A methionine stands out at this site on a clostridial YbgC/FadM family acyl-CoA thioesterase: a flexible, hydrophobic side chain in a loop, just after a polar run of threonine, aspartate and glutamine.

The target sequence: MNYYDFEIRPRYEETDQMGVVYHGNYYRYFEVGRCEYLRSLGYSYRGLEEAGIILPVVESSCRYRVPILYDQEIIIRTFIETFKGVKIAFLYQLLDKETGQLLAEGQTLHAFVDKAMRPLRVSRLDEAFVKAIEDAMEGKASQKIKE

The starting design, a 94-residue helical minibinder: GLSKKEFKKEAKEKFKKIIEIVKNKGKYSEEEFKRRNGKATRKLMKVVVKYAASQEKKEKIQNSFFKYLYKLVPNGPSKNSLKEFEKLLKKVTQ

Predicted complex (target, then binder):
Amino acid sequence: MNYYDFEIRPRYEETDQMGVVYHGNYYRYFEVGRCEYLRSLGYSYRGLEEAGIILPVVESSCRYRVPILYDQEIIIRTFIETFKGVKIAFLYQLLDKETGQLLAEGQTLHAFVDKAMRPLRVSRLDEAFVKAIEDAMEGKASQKIKE
Amino acid sequence: GLSKKEFKKEAKEKFKKIIEIVKNKGKYSEEEFKRRNGKATRKLMKVVVKYAASQEKKEKIQNSFFKYLYKLVPNGPSKNSLKEFEKLLKKVTQ
């Protein structure tokens, strides 16, 4: 399964008094990873919305393994798990950049909808967009820089 | 991996370092305290993960420490926390 890596550091305000990242912020990290993955394929959420494609979250989950802490360098590793029907699903791993330690895992499920919030089937999406996603899932995209 | 005895010894040492940092909280700015506490906490969790990697119930062990550390969050550990931490070490190494 091919993936896209994006590096972040937790911000001061994302952490509690002890410097531990609030667990709700893990979903923000997933969103960053997802958005950056799509951007690496040439697509932004704003651009998709302008083209009449909205991508609301339907389901999400997170498994916490090791606390994430202020000033820790982490990698958001994002995978496209499924892309069919009216849906796209992403998987996430949060990794310690220095050691590769798995810190958390997550999953989000999204539906493609138009501006009226009606489902859009993948078969009706722009062909270039569909090909970009499918190529990324197969390892034909610009993910060549990750090791 | 770490033996049970090595794990308990190393984990306890790393936890005591966190206690020391919390005791000295007033010596640091809030940002520097978060940085120091974060580094020490990561060192403890590296030991936990190293031990857990060779264990059948790897995920349960890691989750037990995550929950314990998160429980401490408002105030952080003190010397009084050491007894609870030792009970956790015993529980996960049974």

Nothing here has been assayed; all structures and effects on binding are a model's predictions. Substitutions are always in the binder, and each mutant is built on the running best and compared with it.

## Mutant 1: Arg42 and Tyr70

This mutant changes Arg42 to Trp in helix 2 and Tyr70 to Trp in helix 3. The starting design cannot be placed reliably on the target, so neither old residue has assignable contacts. The pair is predicted to bind worse. Placement remains uncertain, leaving no structural explanation.

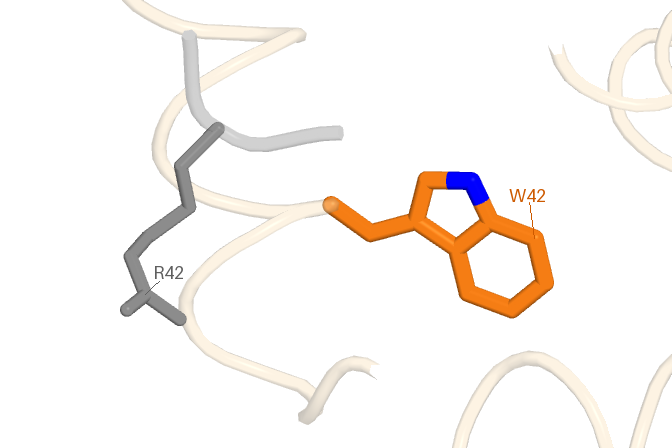
Arg42 to Trp, with the old binder overlaid on the new pose and no target residue in range; close-ups show old side chains in gray, new ones in orange and target residues in blue. Each close-up shows one of several predicted models, with close polar atoms joined by dashes; some don't hold up in repeat predictions, and the text doesn't count them.

## Mutant 2: Phe66

Phe66 to Ile trades a helix 3 ring, its partners undefined, for a smaller branched side chain. Expected affinity is about the same. There is still no trustworthy pose, and the starting design remains the running best.

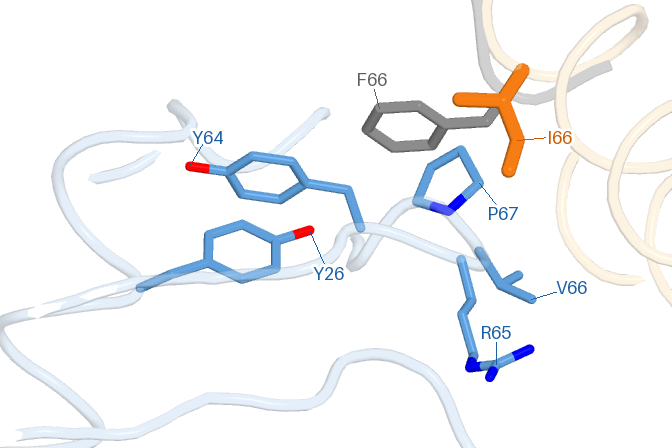
Phe66 to Ile, with target Tyr26, Tyr64, Arg65, Val66 and Pro67.

## Mutant 3: Glu30 and Gly38

Glu30 to Asp and Gly38 to Ser both fall in helix 2, where contacts are likewise undefined. Together they are expected to enhance affinity, and this becomes the running best. A pose now emerges: Asp30 rests against target Tyr12, and Ser38 hydrogen-bonds to the backbone of target Tyr70. Replacing a flexible glycine may also steady the helix, but neither substitution can be credited alone.

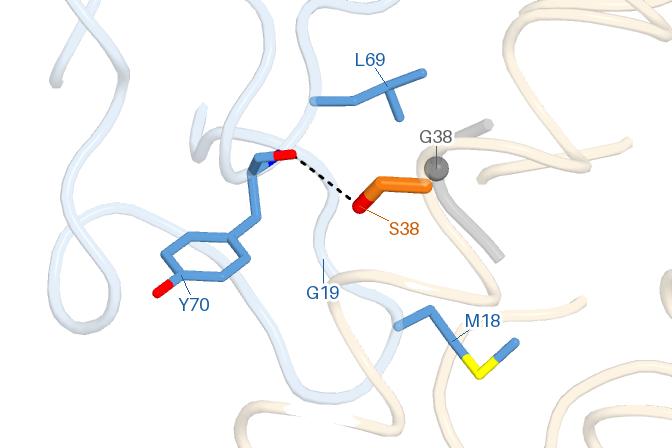
Gly38 to Ser, with target Met18, Gly19, Leu69 and Tyr70.

## Mutant 4: Tyr70

The binder's own Tyr70 lies against target Val20 and His23 and hydrogen-bonds to the backbone of Val21. Changing Tyr70 to Leu leaves predicted binding essentially level. Leucine cannot make that bond and only grazes Val20 and His23, suggesting that these contacts contribute little in this pose.

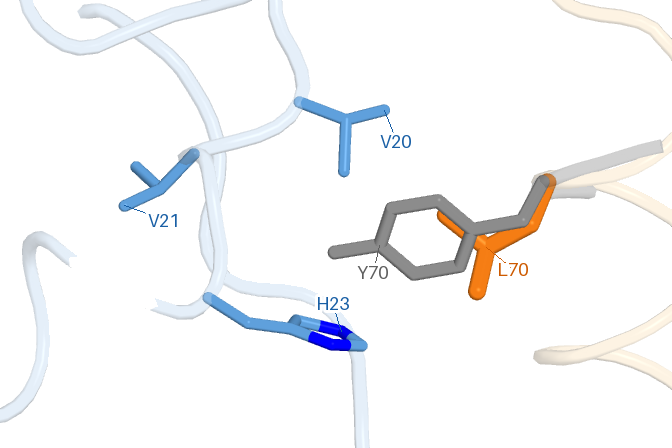
Tyr70 to Leu, with target Val20, Val21 and His23.

## Mutant 5: Tyr70 again

Tyr70 to Ser replaces the same ring, beside target Val20, Val21 and His23, with a small polar group. No real change in affinity is expected. Serine makes no lasting contact, and binder Lys46 loses its salt bridge to target Glu98, so both ring and bridge look dispensable here. Mutant 3 stays the running best.

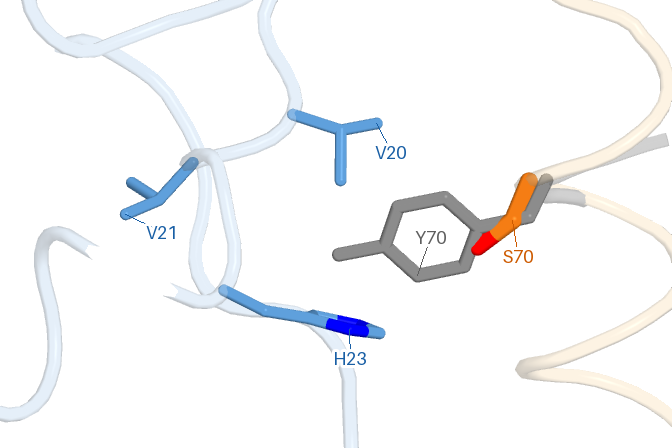
Tyr70 to Ser, with target Val20, Val21 and His23.

## Mutant 6: Pro74

Pro74 to Ala alters a helix 3 residue that just brushes target Gln17. The mutant is predicted to bind far better and becomes the running best, carrying Asp30 and Ser38 with it.

Ala74 has no persistent target contact, but the whole binder shifts. Its Lys46 now lies against target Glu98, its Val49 meets target Thr99, and its Gln55 hydrogen-bonds to the backbone of target Leu102. In exchange, binder Phe33 leaves target Met18, Ser38 loses its backbone hydrogen bond, and Arg42 gives up a salt bridge to target Asp96. Proline constrains the backbone and lacks an amide hydrogen, so alanine may let helix 3 adopt a shape that seats the binder better.

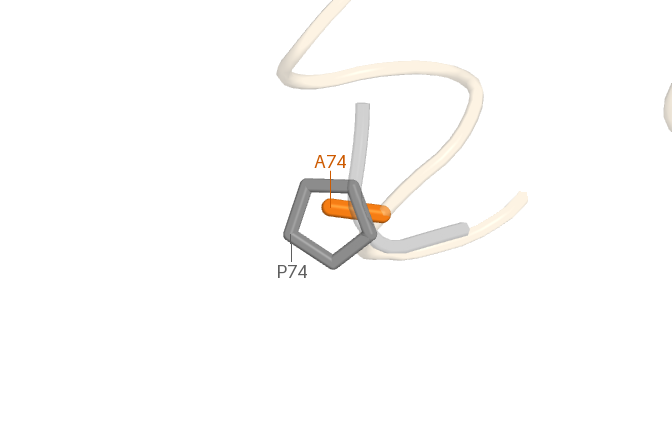
Pro74 to Ala, with the old binder overlaid on the new pose and no target residue near enough to draw.

## Mutant 7: Asn37

Asn37 to Leu removes a helix 2 amide that hydrogen-bonds to the backbone of target Met18. Predicted affinity holds steady, and the substitution is not kept. Leucine leans on Met18 instead, so hydrophobic contact plausibly compensates for the lost bond.

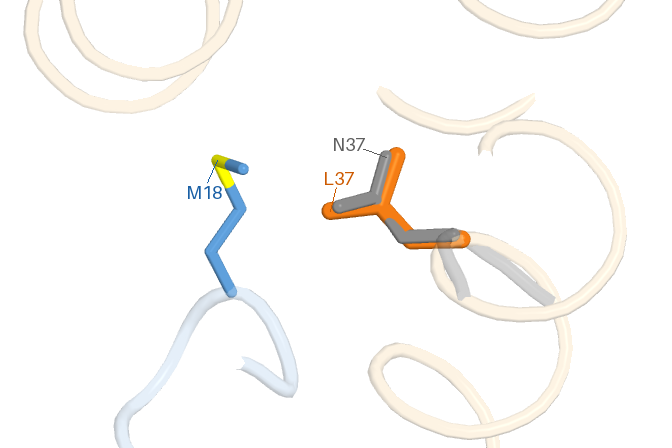
Asn37 to Leu, with target Met18.

## Mutant 8: Asn37 and Ser64

Asn37 to Leu, again at the bond to target Met18, is joined by Ser64 to Lys at a helix 3 position with no stable target partner. This mutant is expected to bind about as well as the running best. Leu37 again meets Met18, while Lys64 engages nothing, which probably explains why the extra charge goes unnoticed.

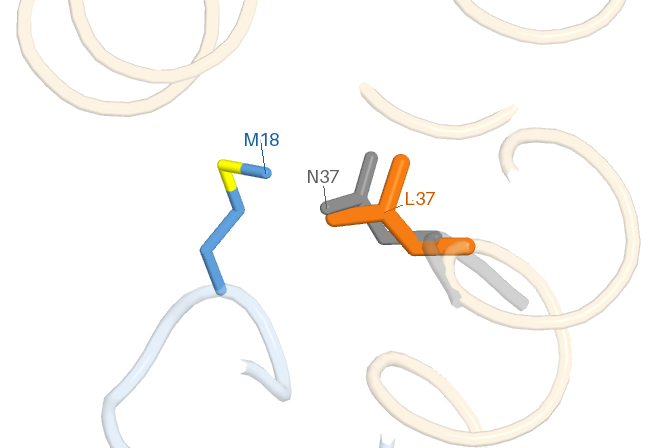
Asn37 to Leu in the double mutant, with target Met18.

## Mutant 9: Lys5 and Lys50

Lys5 to Glu in helix 1 and Lys50 to Gln in helix 2 replace two lysines that make no sustained contact with the target. The predicted effect is neutral. Both new residues also stay off the interface, so a modest drop in positive charge there seems immaterial.

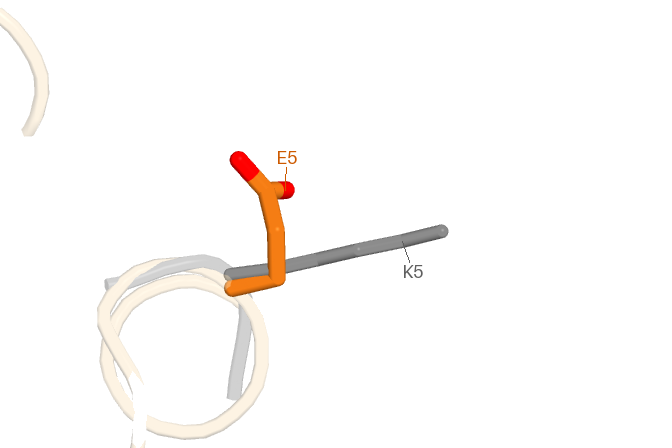
Lys5 to Glu, with no target residue in range.

## Mutant 10: Lys12 and Tyr68

Lys12 to Leu in helix 1 and Tyr68 to Phe in helix 3 make two positions outside the interface more hydrophobic. The combination is expected to reduce affinity. Neither new residue engages the target, yet packing is lost between binder Lys34 and target Tyr70, and between binder Lys46 and target Glu98. An indirect effect on the helical bundle is possible, though the contacts do not reveal the cause.

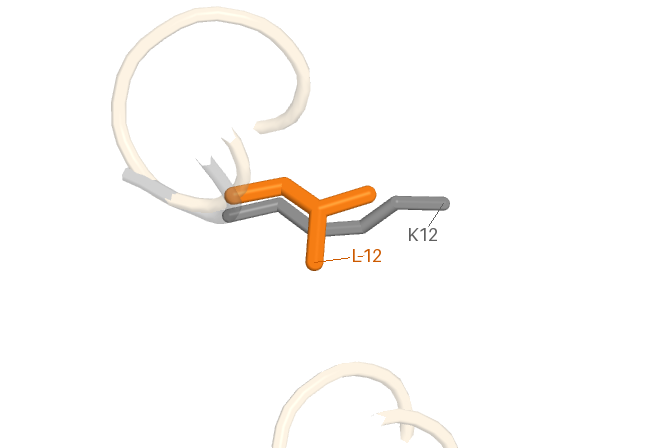
Lys12 to Leu, with no target residue near enough to draw.

## Mutant 11: Ala52

Ala52 to Asn changes a residue with no regular target contact, in the loop between helices 2 and 3. Binding is predicted to stay much the same, so mutant 6 remains the running best. Asn52 finds no partner either. Binder Arg42 gains a salt bridge to target Glu98 while Gln55 loses its bond to target Leu102; these changes may cancel, or both may be minor.

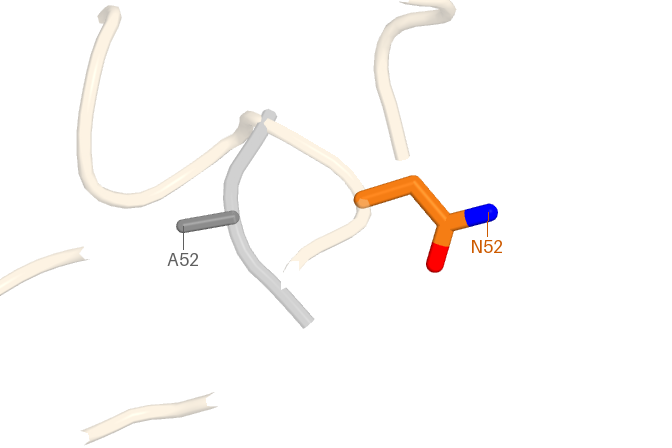
Ala52 to Asn, with no target residue in range.

## Mutant 12: Lys34 and Phe66

Here Lys34 to Ile accompanies Phe66 to Ile. From helix 2, Lys34 hydrogen-bonds to the target backbone at Tyr12, Thr15 and Asp16 and to the Thr15 side chain, while lying against target Tyr12, Gln17, Gly19 and Tyr70. Phe66 now covers a hydrophobic patch of target Met18, Val20, Pro67 and Leu69. The mutant is predicted to bind far worse.

Ile34 keeps some packing but none of the hydrogen bonds, and Ile66 reaches only Pro67. Binder Glu31 also loses its bond to target Tyr70, and the contacts with target Thr99 and Leu102 disappear. Either substitution could be costly, and their shares cannot be separated.

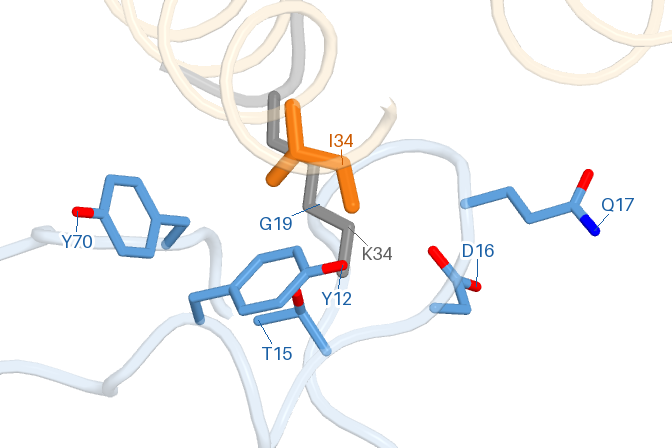
Lys34 to Ile, with target Tyr12, Thr15, Asp16, Gln17, Gly19 and Tyr70.

## Mutant 13: Phe66 and Leu69

Phe66 to Tyr adds a hydroxyl to the ring on that patch, and Leu69 to Gln changes a helix 3 neighbour that touches target Met18. Expected affinity hardly moves, and neither is carried forward. Tyr66 covers the same patch and Gln69 still touches Met18, so preserved packing probably explains the tolerance. Elsewhere, binder Ser38 regains its backbone bond and Arg42 bridges to target Asp96 and Glu98, while binder Lys46 loses its packing on Glu98.

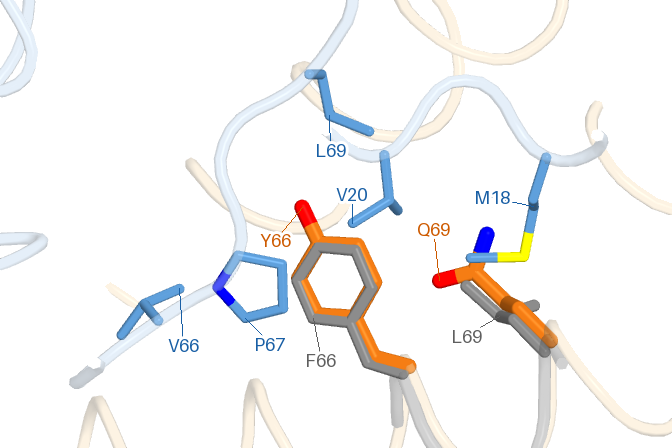
Phe66 to Tyr and Leu69 to Gln, with target Met18, Val20, Val66, Pro67 and Leu69.

## Mutant 14: Phe66 and Lys79

Phe66 to Ile, on the hydrophobic patch, is paired with Lys79 to Glu, at a loop position free of steady contacts. This is expected to reduce affinity sharply. Ile66 again retains only target Pro67, binder Gln55 loses its bond to target Leu102, and Glu79 stays unengaged. The missing ring is the likelier cause, although the charge reversal is not excluded. Isoleucine was presumably neutral in mutant 2 because there was no settled interface to lose.

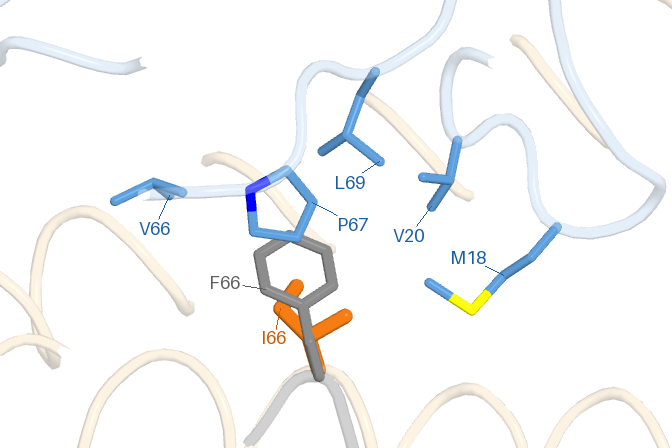
Phe66 to Ile, with target Met18, Val20, Val66, Pro67 and Leu69.

## Mutant 15: Ser38

Ser38 to Ala removes the hydroxyl from a residue nestled against target Leu69 and Tyr70. Far worse binding is predicted. Alanine scarcely reaches either residue, and binder Lys34, Lys46 and Val49 lose their packing on target Tyr70, Glu98 and Thr99, respectively. Ser38 has no steady hydrogen bond to the target in the running best, so its value may lie in a close fit that positions helix 2.

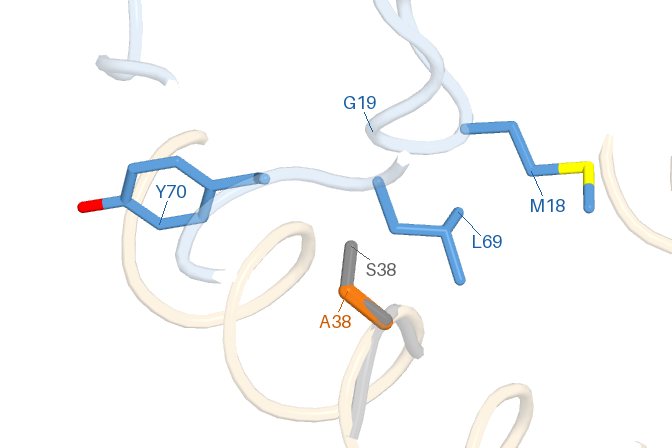
Ser38 to Ala, with target Met18, Gly19, Leu69 and Tyr70.

## Mutant 16: Ser38 and Phe66

Ser38 to Asp, beside target Leu69 and Tyr70, comes with Phe66 to Tyr on the hydrophobic patch. The pair is expected to reduce affinity greatly. Asp38 meets target Gly19 instead, and Tyr66 loses target Met18. Binder Glu31 parts from target Tyr12 and Tyr70, and Lys34 trades its backbone bond with target Asp16 for packing. Since Tyr66 is tolerated in mutant 13, the larger, charged aspartate is the more probable culprit.

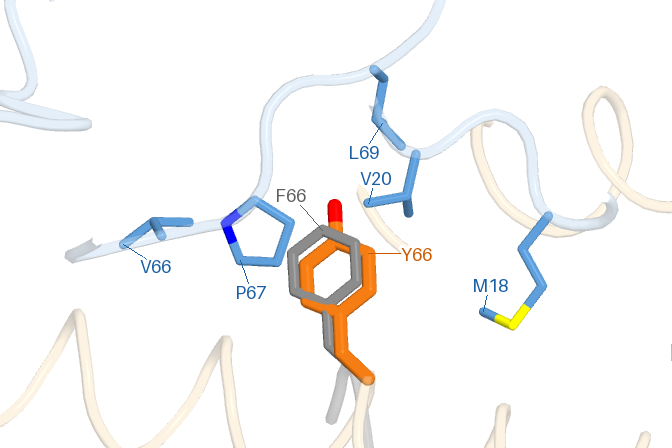
Phe66 to Tyr, with target Met18, Val20, Val66, Pro67 and Leu69.

## Mutant 17: Arg42 and Glu59

Arg42 to Met and Glu59 to Phe replace two charges with hydrophobic groups. Arg42 lies along target Leu69 and Gln72; Glu59, in helix 3, touches target Val66 and forms a salt bridge with target Arg65. This mutant is predicted to bind much worse. Met42 keeps only Gln72, Phe59 keeps the packing without the bridge, and contacts with target Thr99 and Leu102 go. Losing the charge pair is a plausible cause, but is not tested alone.

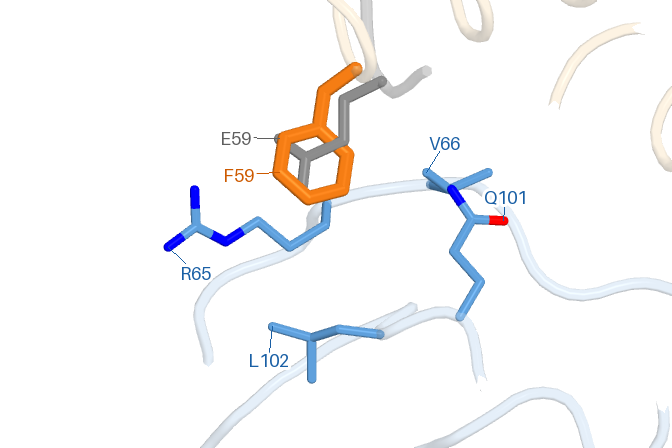
Glu59 to Phe, with target Arg65, Val66, Gln101 and Leu102.

## Mutant 18: Gln55 and Leu69

Gln55 to Met and Leu69 to Pro alter helix 3, where Gln55 bonds to the backbone of target Leu102 and Leu69 touches target Met18. A large reduction in affinity is expected. Neither new residue holds a contact; binder Glu59 and Gln62 also come off target Val66, and binder Tyr70 loses its packing on target Asp16. Mutant 11 loses the Gln55 bond harmlessly and mutant 13 tolerates Gln69, so distortion of the helix by proline is the likeliest explanation.

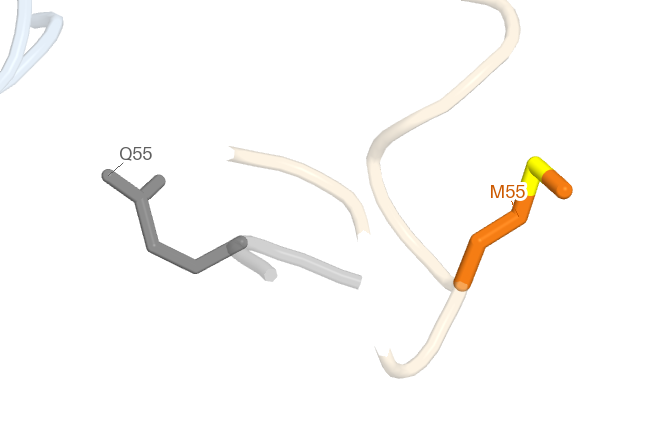
Gln55 to Met, with the old binder overlaid on the new pose and no target residue in range.

## What the target wants

The overall best is mutant 6, which carries Glu30 to Asp, Gly38 to Ser and Pro74 to Ala. It is predicted to bind far better than the start, with a confidently modelled interface.

Its sequence: GLSKKEFKKEAKEKFKKIIEIVKNKGKYSDEEFKRRNSKATRKLMKVVVKYAASQEKKEKIQNSFFKYLYKLVANGPSKNSLKEFEKLLKKVTQ

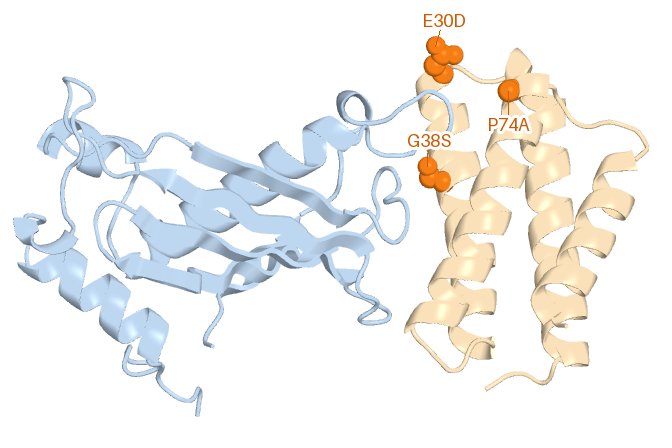
The final complex, with the target in pale blue, the binder in pale orange and side chains that differ from the start as orange spheres.

The predictions favor a binder that lays helices 2 and 3 across the target's loops. On helix 2, they favor a lysine at 34 to donate hydrogen bonds to target Tyr12, Thr15 and Asp16, and a serine at 38 against target Leu69 and Tyr70. On helix 3, they favor an aromatic ring at 66 over target Met18, Val20, Pro67 and Leu69, probably an acid at 59 facing target Arg65, and alanine rather than proline at 74. Single substitutions support Ser38 and Ala74; the rest is inferred from double mutants.

Binder positions 37 and 69 appear more forgiving, as does 70, though that is shown only before the pose shifts. Changes at 5, 50, 52 and 64 bring no predicted gain. The predictions argue against alanine or aspartate at 38, isoleucine at 66, hydrophobic replacements for the charged contacts at 34, 42 and 59, and proline within helix 3.